Designing a minibinder against a Mesonia tetratricopeptide repeat protein

The target was a tetratricopeptide repeat protein from Mesonia: MAVESFKKAIEMDSTLNRWWYAAAVDRDLMRRDEPQIYGTQYIGDDSGKQKQYKMDTTQVSDQERIYYRVPSLTQQKENERIMNLKKVFFYYTGTNSIDKTIDLVKTEFKKGKESEYYIAESDLNNFGYHLMSQNRLEDSLKVLKLNTELYPKAANTWDSYGEILLKLGKEKEAINAYKKSLKLDPNNENARNIIEEHK

The starting design was a minibinder of 76 residues: SSSRRRRRLLLLLSSALEEAVRRGGDDDDVLDWVDFAIAAAAADAEDDGGDDDDRNELQIEIYFIVRDVRQQMRRR

This is the structural model for those sequences.
């Protein structure tokens, strides 16, 4: 399937997607070497970092950006900082050590915005599931447990922890994790079903 | 479950972007793919009733994919 066919399909459907309209406006400006106005476009620089393409901040308000699902200017600057952070996964592959990786994550989590690494519940969750898919179950357990410690109010961390525990045959601990997930999100049908199956 | 669906979406988008670049895509093709990926993610988030933080995290993860692809392009 040709890239041009995909572009045409997106263009035909753009009226249903507010982000797409803002991005189309910005890309048209960018193609003419004019500053973008919404802030949807980031480019790679020579050092390998991603930088926001030049901006004219006088044409569009943040209220208009919100309507088009575009982040505020303040959030755009924060996103630029975040997208250039180091990834925990590469530290793990570089050191070949789950224990060093766990220690790194704990240290960087405490730094907040001073962290050099991207520390987020969703990213640690993805890392844990990646390890699970590679049959590195004990490493996965350590990461997904850590995620419950760093983000204890996120129902998903307890659901994921329950899943790896169940896969390791630790049934009692898994059910306890699923119960916590269900308490935090009563709409978690997966957790509810698993708890009922193991009464 | 929305976390599992989001992860599958990112894997599909990553594979599609890598294939587009392998077929000879340039920076303009990468930007087209980014626009498409974020538009798709935004549409998915609206269907789920997701909040602004969820949408922003998905966008960030798409840009990490783009960063990896751009670095691969520079090494070639």
């Amino acid at each position: 399937m040709a890239v041009e066919s995909f572009k045409k399909a997106i263009e035909m459907d753009s009226t249903l997607n507010r982000w797409w309209y803002a991005a189309a406006v910005d890309r048209d400006l960018m193609r003419r070497d004019e500053p973008q106005i919404y802030g949807t476009q980031y480019i790679g620089d020579d050092s390998g970092k991603q930088k926001q393409y030049k901006m004219d901040t006088t044409q569009v308000s943040d209220q208009e950006r919100i309507y088009y699902r575009v982040p505020s200017l303040t959030q755009q600057k924060e996103n630029e900082r975040i997208m250039n952070l180091k990834k925990v996964f590469f530290y793990y592959t570089g050191t070949n050590s789950i224990d060093k990786t766990i220690d790194l994550v704990k240290t960087e989590f405490k730094k907040g915005k001073e962290s050099e690494y991207y520390i987020a519940e969703s990213d640690l969750n993805n890392f844990g599931y990646h390890l699970m898919s590679q049959n590195r179950l004990e490493d996965s357990l350590k990461v997904l447990k850590l995620n419950t410690e760093l983000y204890p109010k996120a129902a998903n961390t307890w659901d994921s922890y329950g899943e790896i525990l169940l896969k390791l045959g630790k049934e009692k601990e898994a059910i306890n994790a699923y119960k916590k997930s269900l308490k935090l999100d009563p709409n978690n049908e997966n957790a509810r079903n698993i708890i009922e199956e193991h009464k | 479950s929305s976390s599992r669906r989001r992860r599958r979406l990112l894997l599909l988008l990553s594979s599609a972007l890598e294939e587009a670049v392998r077929r000879g895509g340039d920076d303009d093709d990468v930007l087209d793919w980014v626009d498409f990926a974020i538009a798709a993610a935004a549409a998915d988030a609206e269907d789920d009733g997701g909040d602004d933080d969820d949408r922003n995290e998905l966008q960030i993860e798409i840009y990490f994919i783009v960063r990896d692809v751009r670095q691969q392009m520079r090494r070639r």

All structures and binding effects described here were computed, and none was measured.

The first mutant carried A42->S/R70->K, and incorporating the pair was predicted to leave affinity about unchanged. On the binder's second helix, S42 only brushed target N17, W19 and R69, where alanine had made no steady contact. On the third helix, R70 had hydrogen-bonded to target Q50 and the Y42 backbone while resting against I43 and G44. Lysine kept none of this, so the contacts did not explain why the pair was tolerated. The starting design remained the current lead.

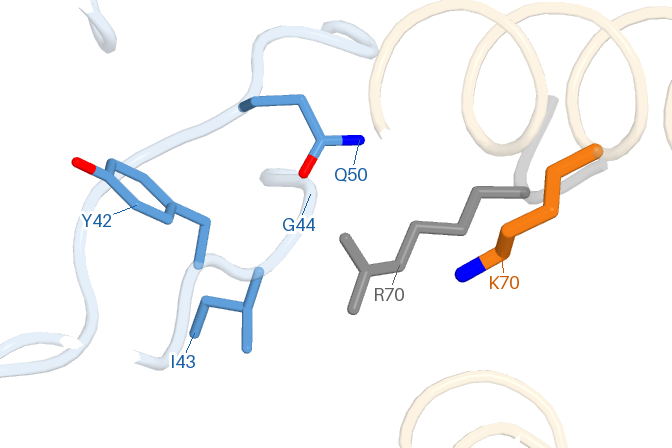
The R70->K swap, with the old side chain in gray, the new one in orange, and target Y42, I43, G44 and Q50 in blue. Here and below, any dashes link polar atoms that lie close in one sampled model; the text follows the consensus of the predictions, so the two can differ.

Predicted affinity after A39->K stood far below that of the current lead. This alanine in the second helix had sat against target W20, with a backbone hydrogen bond to N17. Lysine still touched W20 but lost the bond, and binder D28 and L31 lost contacts with target R27. A long side chain probably kept the helix from seating closely.

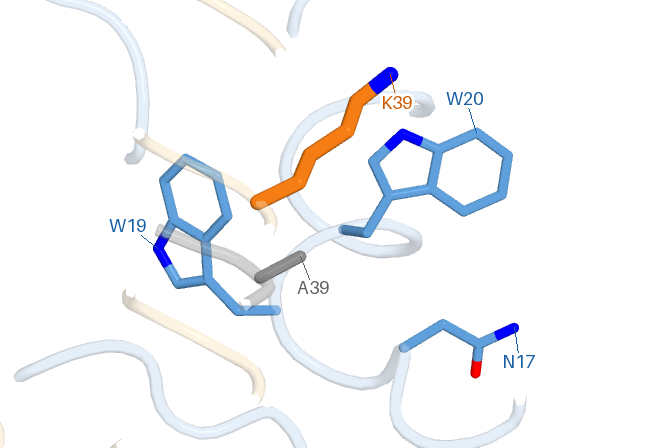
The A39->K swap beside target N17, W19 and W20.

Against the target, the R74->T variant was predicted to perform on par with the current lead and was not kept. Near the end of the third helix, arginine had lain against target D46 and hydrogen-bonded to the backbone of D45 and D46. Threonine made no lasting contact, suggesting that those bonds contributed little.

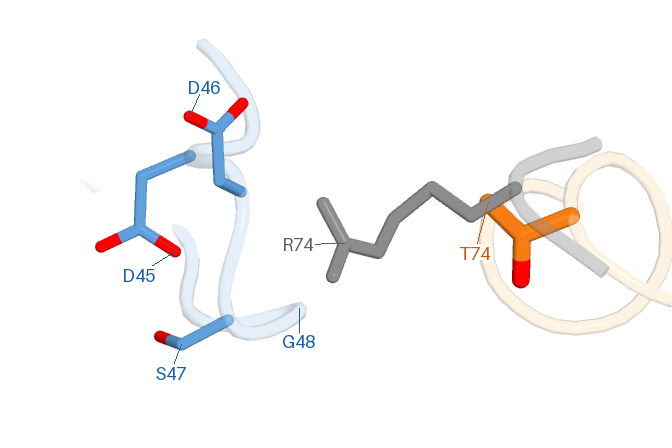
The R74->T swap beside target D45, D46, S47 and G48.

The V66->A mutant looked like an improvement in the predictions and became the current lead. Both side chains at this third-helix position only grazed target Q50. Nearby, however, binder R67 gained a backbone hydrogen bond to Q50 and binder R74 met target G48, while binder D28 and Y63 lost hydrogen bonds. Alanine favors a helix more than branched valine does, so the benefit may have come from a steadier helix.

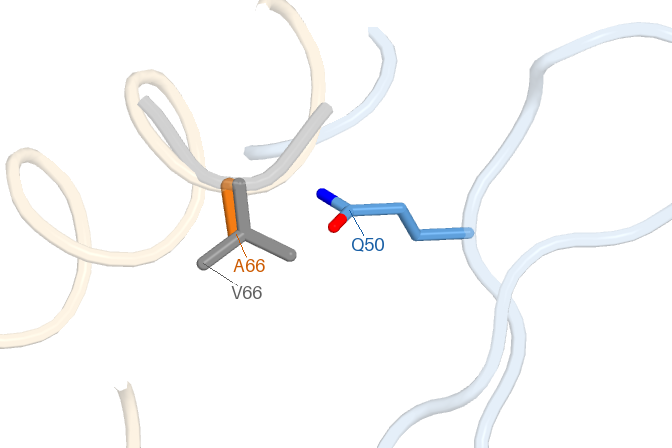
The V66->A swap beside target Q50.

Incorporating A39->F was predicted to reduce affinity sharply. The ring touched target I10, N17 and W20, but the backbone hydrogen bond to N17 disappeared again, and binder L31 left target M30. With both a charged and an aromatic replacement faring badly, size was the likely problem at position 39.

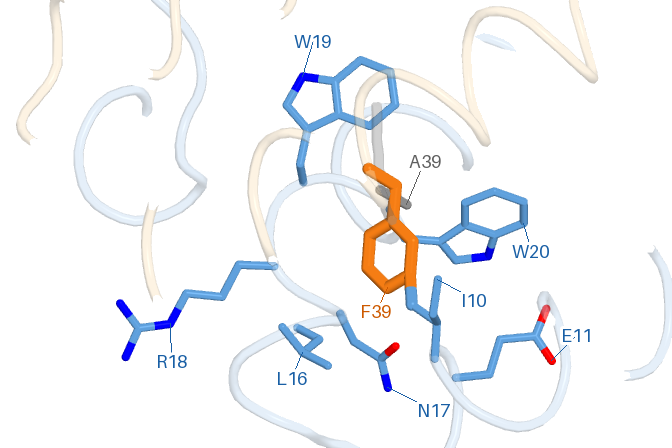
The A39->F swap among target I10, N17, W19 and W20.

Computed affinity after I60->Q fell far below that of the current lead. From the third helix, isoleucine had nestled against target N79, I82 and Y118. The mutant could not be placed reliably on the target, so its contacts were unknown. A polar amide plausibly suited this largely hydrophobic patch poorly.

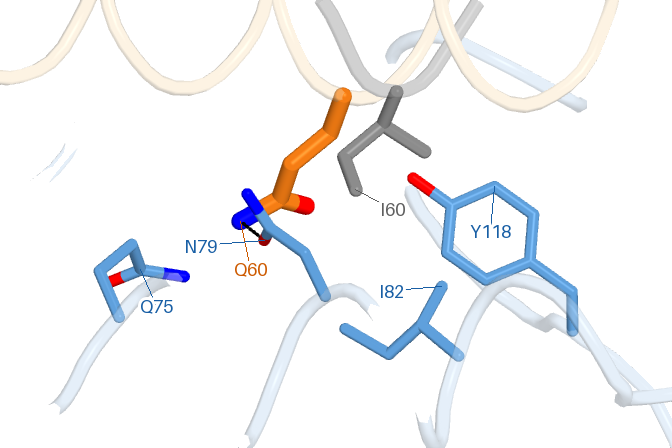
The I60->Q swap with target Q75, N79, I82 and Y118.

The E46->W variant performed much worse than the current lead in the predictions. Glutamate in this binder loop had formed a salt bridge with target R69, whereas tryptophan merely leaned on that arginine. Contacts shifted elsewhere too, with binder N56 leaving target Q75. Aromatic bulk apparently could not replace the charge pairing.

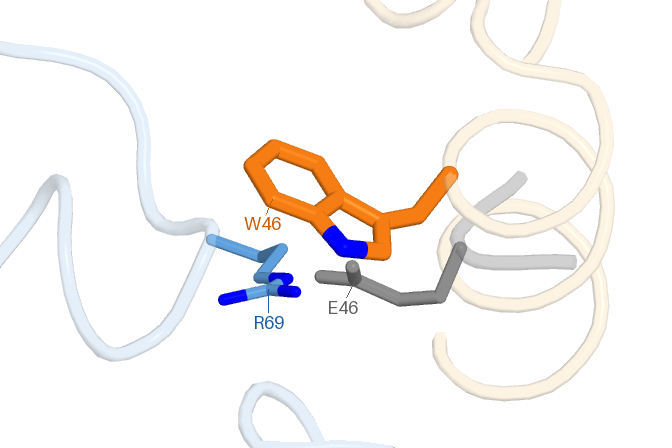
The E46->W swap beside target R69.

Honestly, the Y63->V/D68->S mutant looked like a large step backward in predicted binding. In the third helix, Y63 had rested on target Y42 and M83 and made a backbone hydrogen bond to Q50, while D68 had scarcely reached target F90. No dependable arrangement of the complex emerged for the mutant. Short, branched valine may have left a gap or weakened the helix, but neither swap was tested alone.

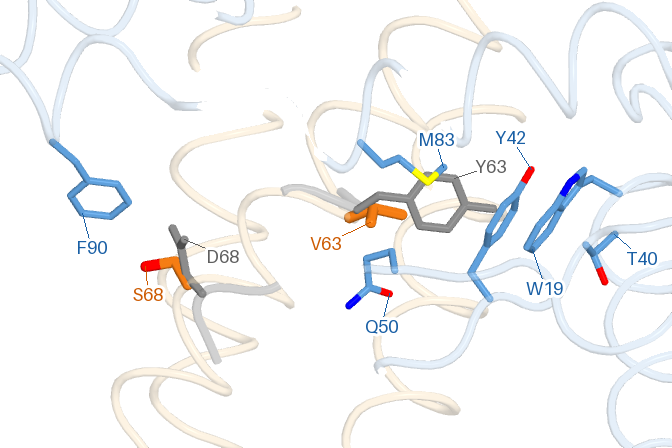
The Y63->V/D68->S swaps with target Y42, Q50, M83 and F90.

Incorporating Y63->Q was predicted to boost affinity, and it joined V66->A in the current lead. Glutamine preserved tyrosine's packing against target Y42 and M83, along with the backbone hydrogen bond to Q50. The ring therefore seemed dispensable when a slimmer, helix-friendly side chain could reach the same partners. Elsewhere contacts were only lost, including that of binder R74 with target G48, so the contacts did not explain the gain.

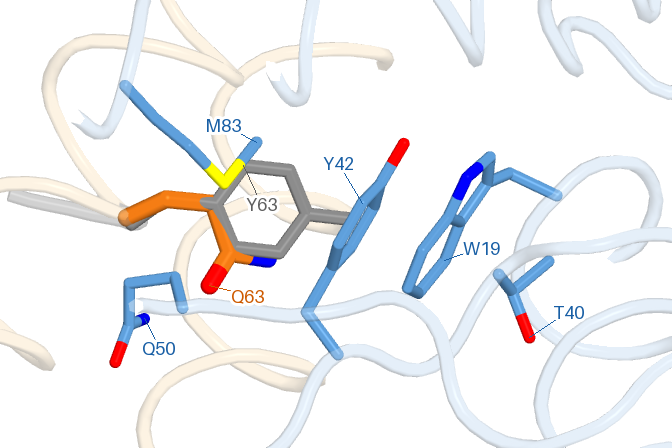
The Y63->Q swap with target T40, Y42, Q50 and M83.

Modelled affinity after R70->L stood below that of the current lead. Leucine gave up arginine's hydrogen bonds to target Q50 and the Y42 backbone, as well as its packing against I43, and only skimmed G44 and Q50. Binder Q63 also lost its backbone bond to target Q50. Since lysine had been tolerated alongside A42->S without steady contacts, positive charge or polarity may have mattered more here than any particular bond.

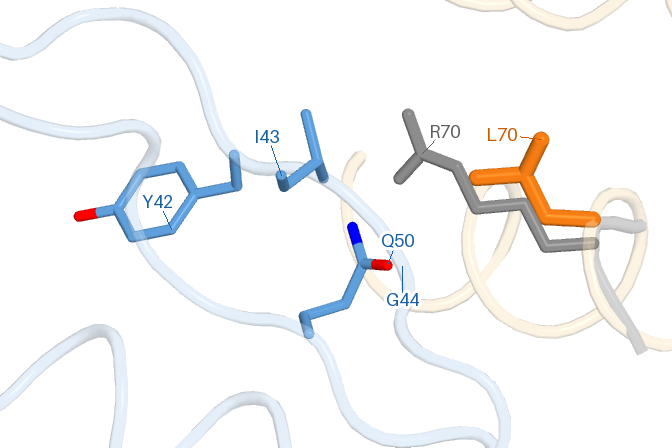
The R70->L swap beside target Y42, I43, G44 and Q50.

Against the target, the N56->K variant was predicted to perform far worse than the current lead. Early in the third helix, asparagine had touched target Q75 and hydrogen-bonded to N79. Lysine kept only the Q75 contact, and binder E57 now lay near the like-charged target E121. The short, neutral amide probably provided a bonding geometry that lysine could not match.

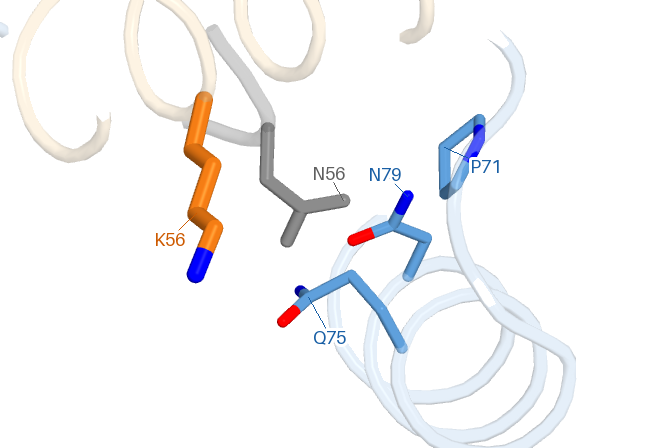
The N56->K swap beside target P71, Q75 and N79.

The D32->E mutant looked like a wash in the predictions and was set aside. In the second helix, aspartate had touched target V3 and formed a salt bridge with R27. The longer glutamate paired with target K7 instead, but also approached the negative E11. Binder W33, F36 and A40 picked up packing, so gains and costs may have cancelled.

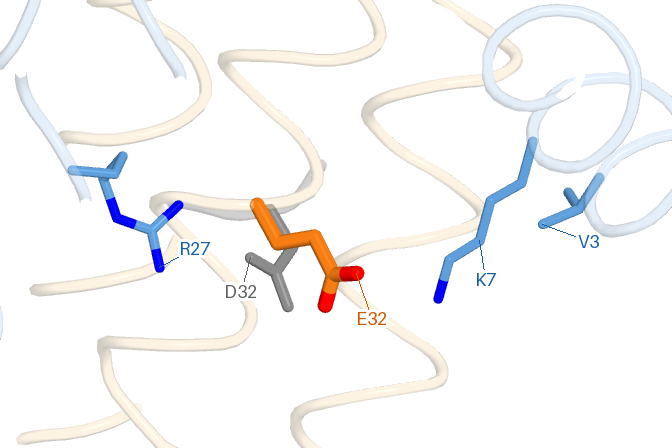
The D32->E swap beside target V3, K7 and R27.

Incorporating R55->F/R74->M was predicted to make little difference to affinity, and the current lead stayed. In the third helix, R55 had placed a positive charge near target R69, whereas phenylalanine lay against both R69 and W19. Methionine at binder position 74 traded a hydrogen bond to the target D45 backbone for packing against D46 and G48. These attractive-looking contacts brought no clear net benefit.

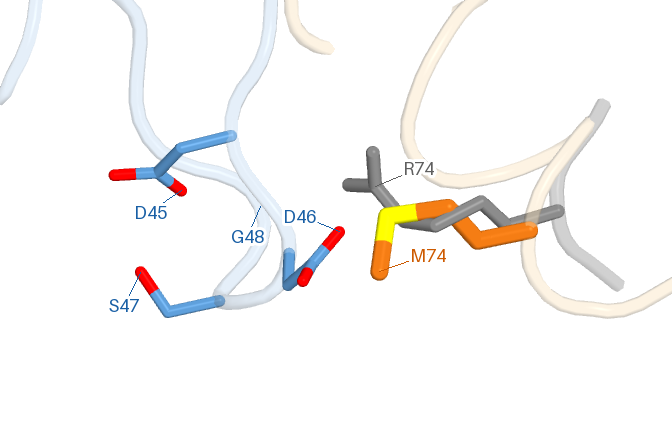
The R74->M swap beside target D45, D46, S47 and G48.

Predicted affinity after R55->F/F64->M stood above that of the current lead, and both swaps were carried forward. F55 again replaced a like-charge encounter with packing against target W19 and R69. Farther along the third helix, M64 kept phenylalanine's target partners, M83, K87 and Y118. Binder I60 also reached target M83, and binder R7 reached target N126. Flexible methionine may have allowed a closer fit, although neither swap was tried alone and the credit belonged to the pair.

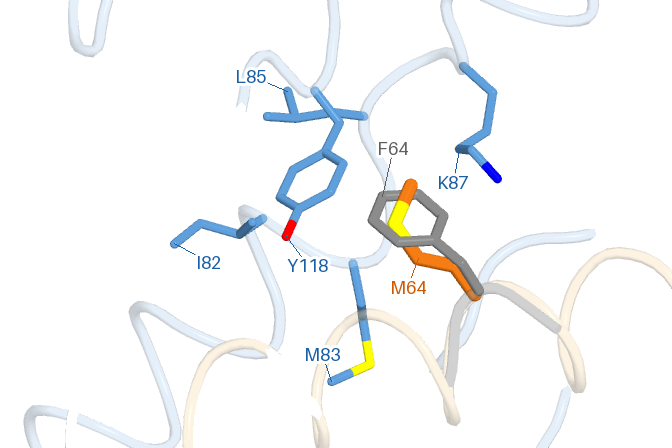
The F64->M swap among target I82, M83, L85, K87 and Y118.

The R74->L variant performed worse than the current lead in the predictions. By this stage arginine only brushed target D45, S47 and G48, and leucine was just as loosely placed beside D45, D46 and G48. Farther away, binder R7 lost target N126 and binder D35 lost target W19. The local contacts did not explain the decline, particularly as earlier mutants with threonine or methionine here had held level.

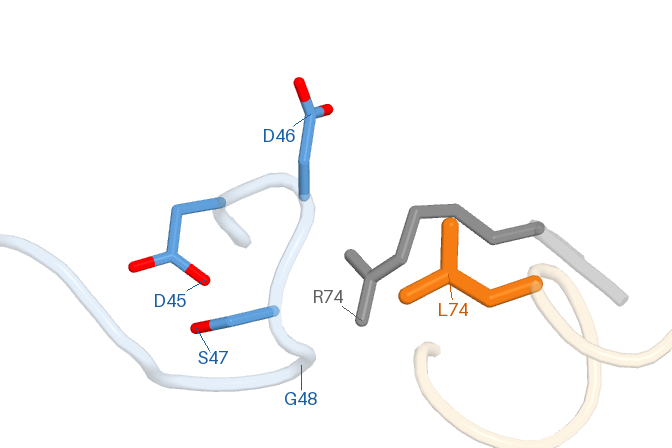
The R74->L swap beside target D45, D46, S47 and G48.

The R6->K mutant looked like a wash for predicted binding and was not kept. On the first helix, arginine had only grazed target S122, and lysine made no steady contact. The swap preserved charge at the edge of the interface, where there was probably little to lose.

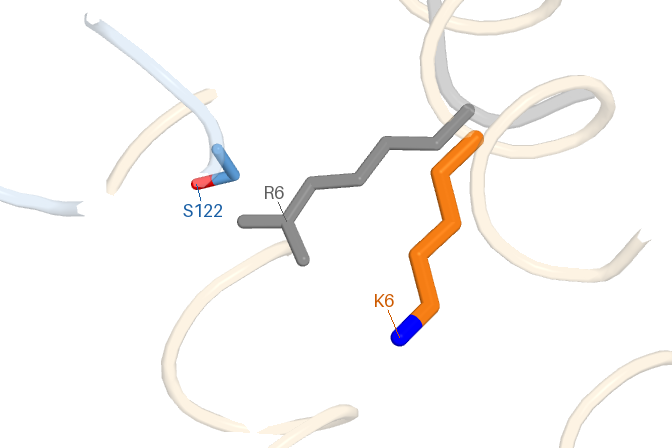
The R6->K swap beside target S122.

The best design overall carried R55->F/Y63->Q/F64->M/V66->A, all in the third helix. It had a confidently modelled interface and was predicted to bind far better than the starting design. Its sequence was: SSSRRRRRLLLLLSSALEEAVRRGGDDDDVLDWVDFAIAAAAADAEDDGGDDDDFNELQIEIQMIARDVRQQMRRR

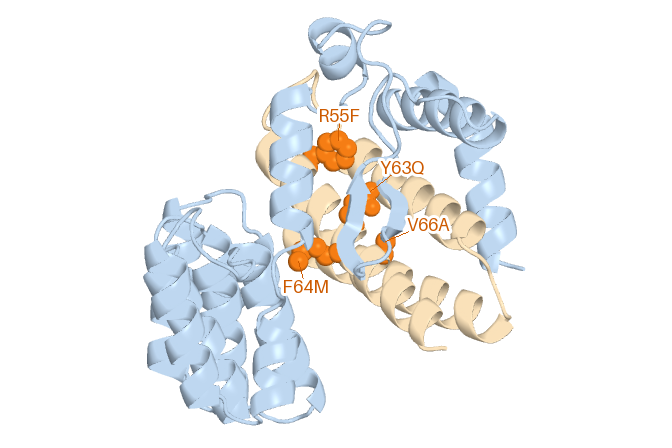
The whole final complex, with the target in pale blue, the binder in pale orange, and side chains that differ from the start as orange spheres.

Taken together, the predictions favored a binder that engaged this target mainly through its second and third helices. On the third, they favored hydrophobic I60 against target N79, I82 and M83, and the combination of F55 against target W19 and R69 with M64 against target M83, K87 and Y118. Neutral amides suited the neighboring sites, with binder N56 bonding to target N79 and binder Q63 reaching target Y42, Q50 and M83. Alanine was preferred to valine at position 66, and a positive side chain to leucine at 70.

Elsewhere, the predictions favored a small residue at binder position 39, against target N17 and W20, and an acid at 46 to pair with target R69. Either acid served at binder position 32, and either arginine or lysine at 6. The final model also showed salt bridges from binder D35 to target R27 and from binder R4 to target D159 and E163, plus hydrogen bonds from binder R67 to the target backbone at M83 through L85, though no swap tested these. The predictions weighed most heavily against bulk at 39, tryptophan at 46, lysine at 56, glutamine at 60 and the Y63->V/D68->S pair, and less heavily against leucine at 70 or 74.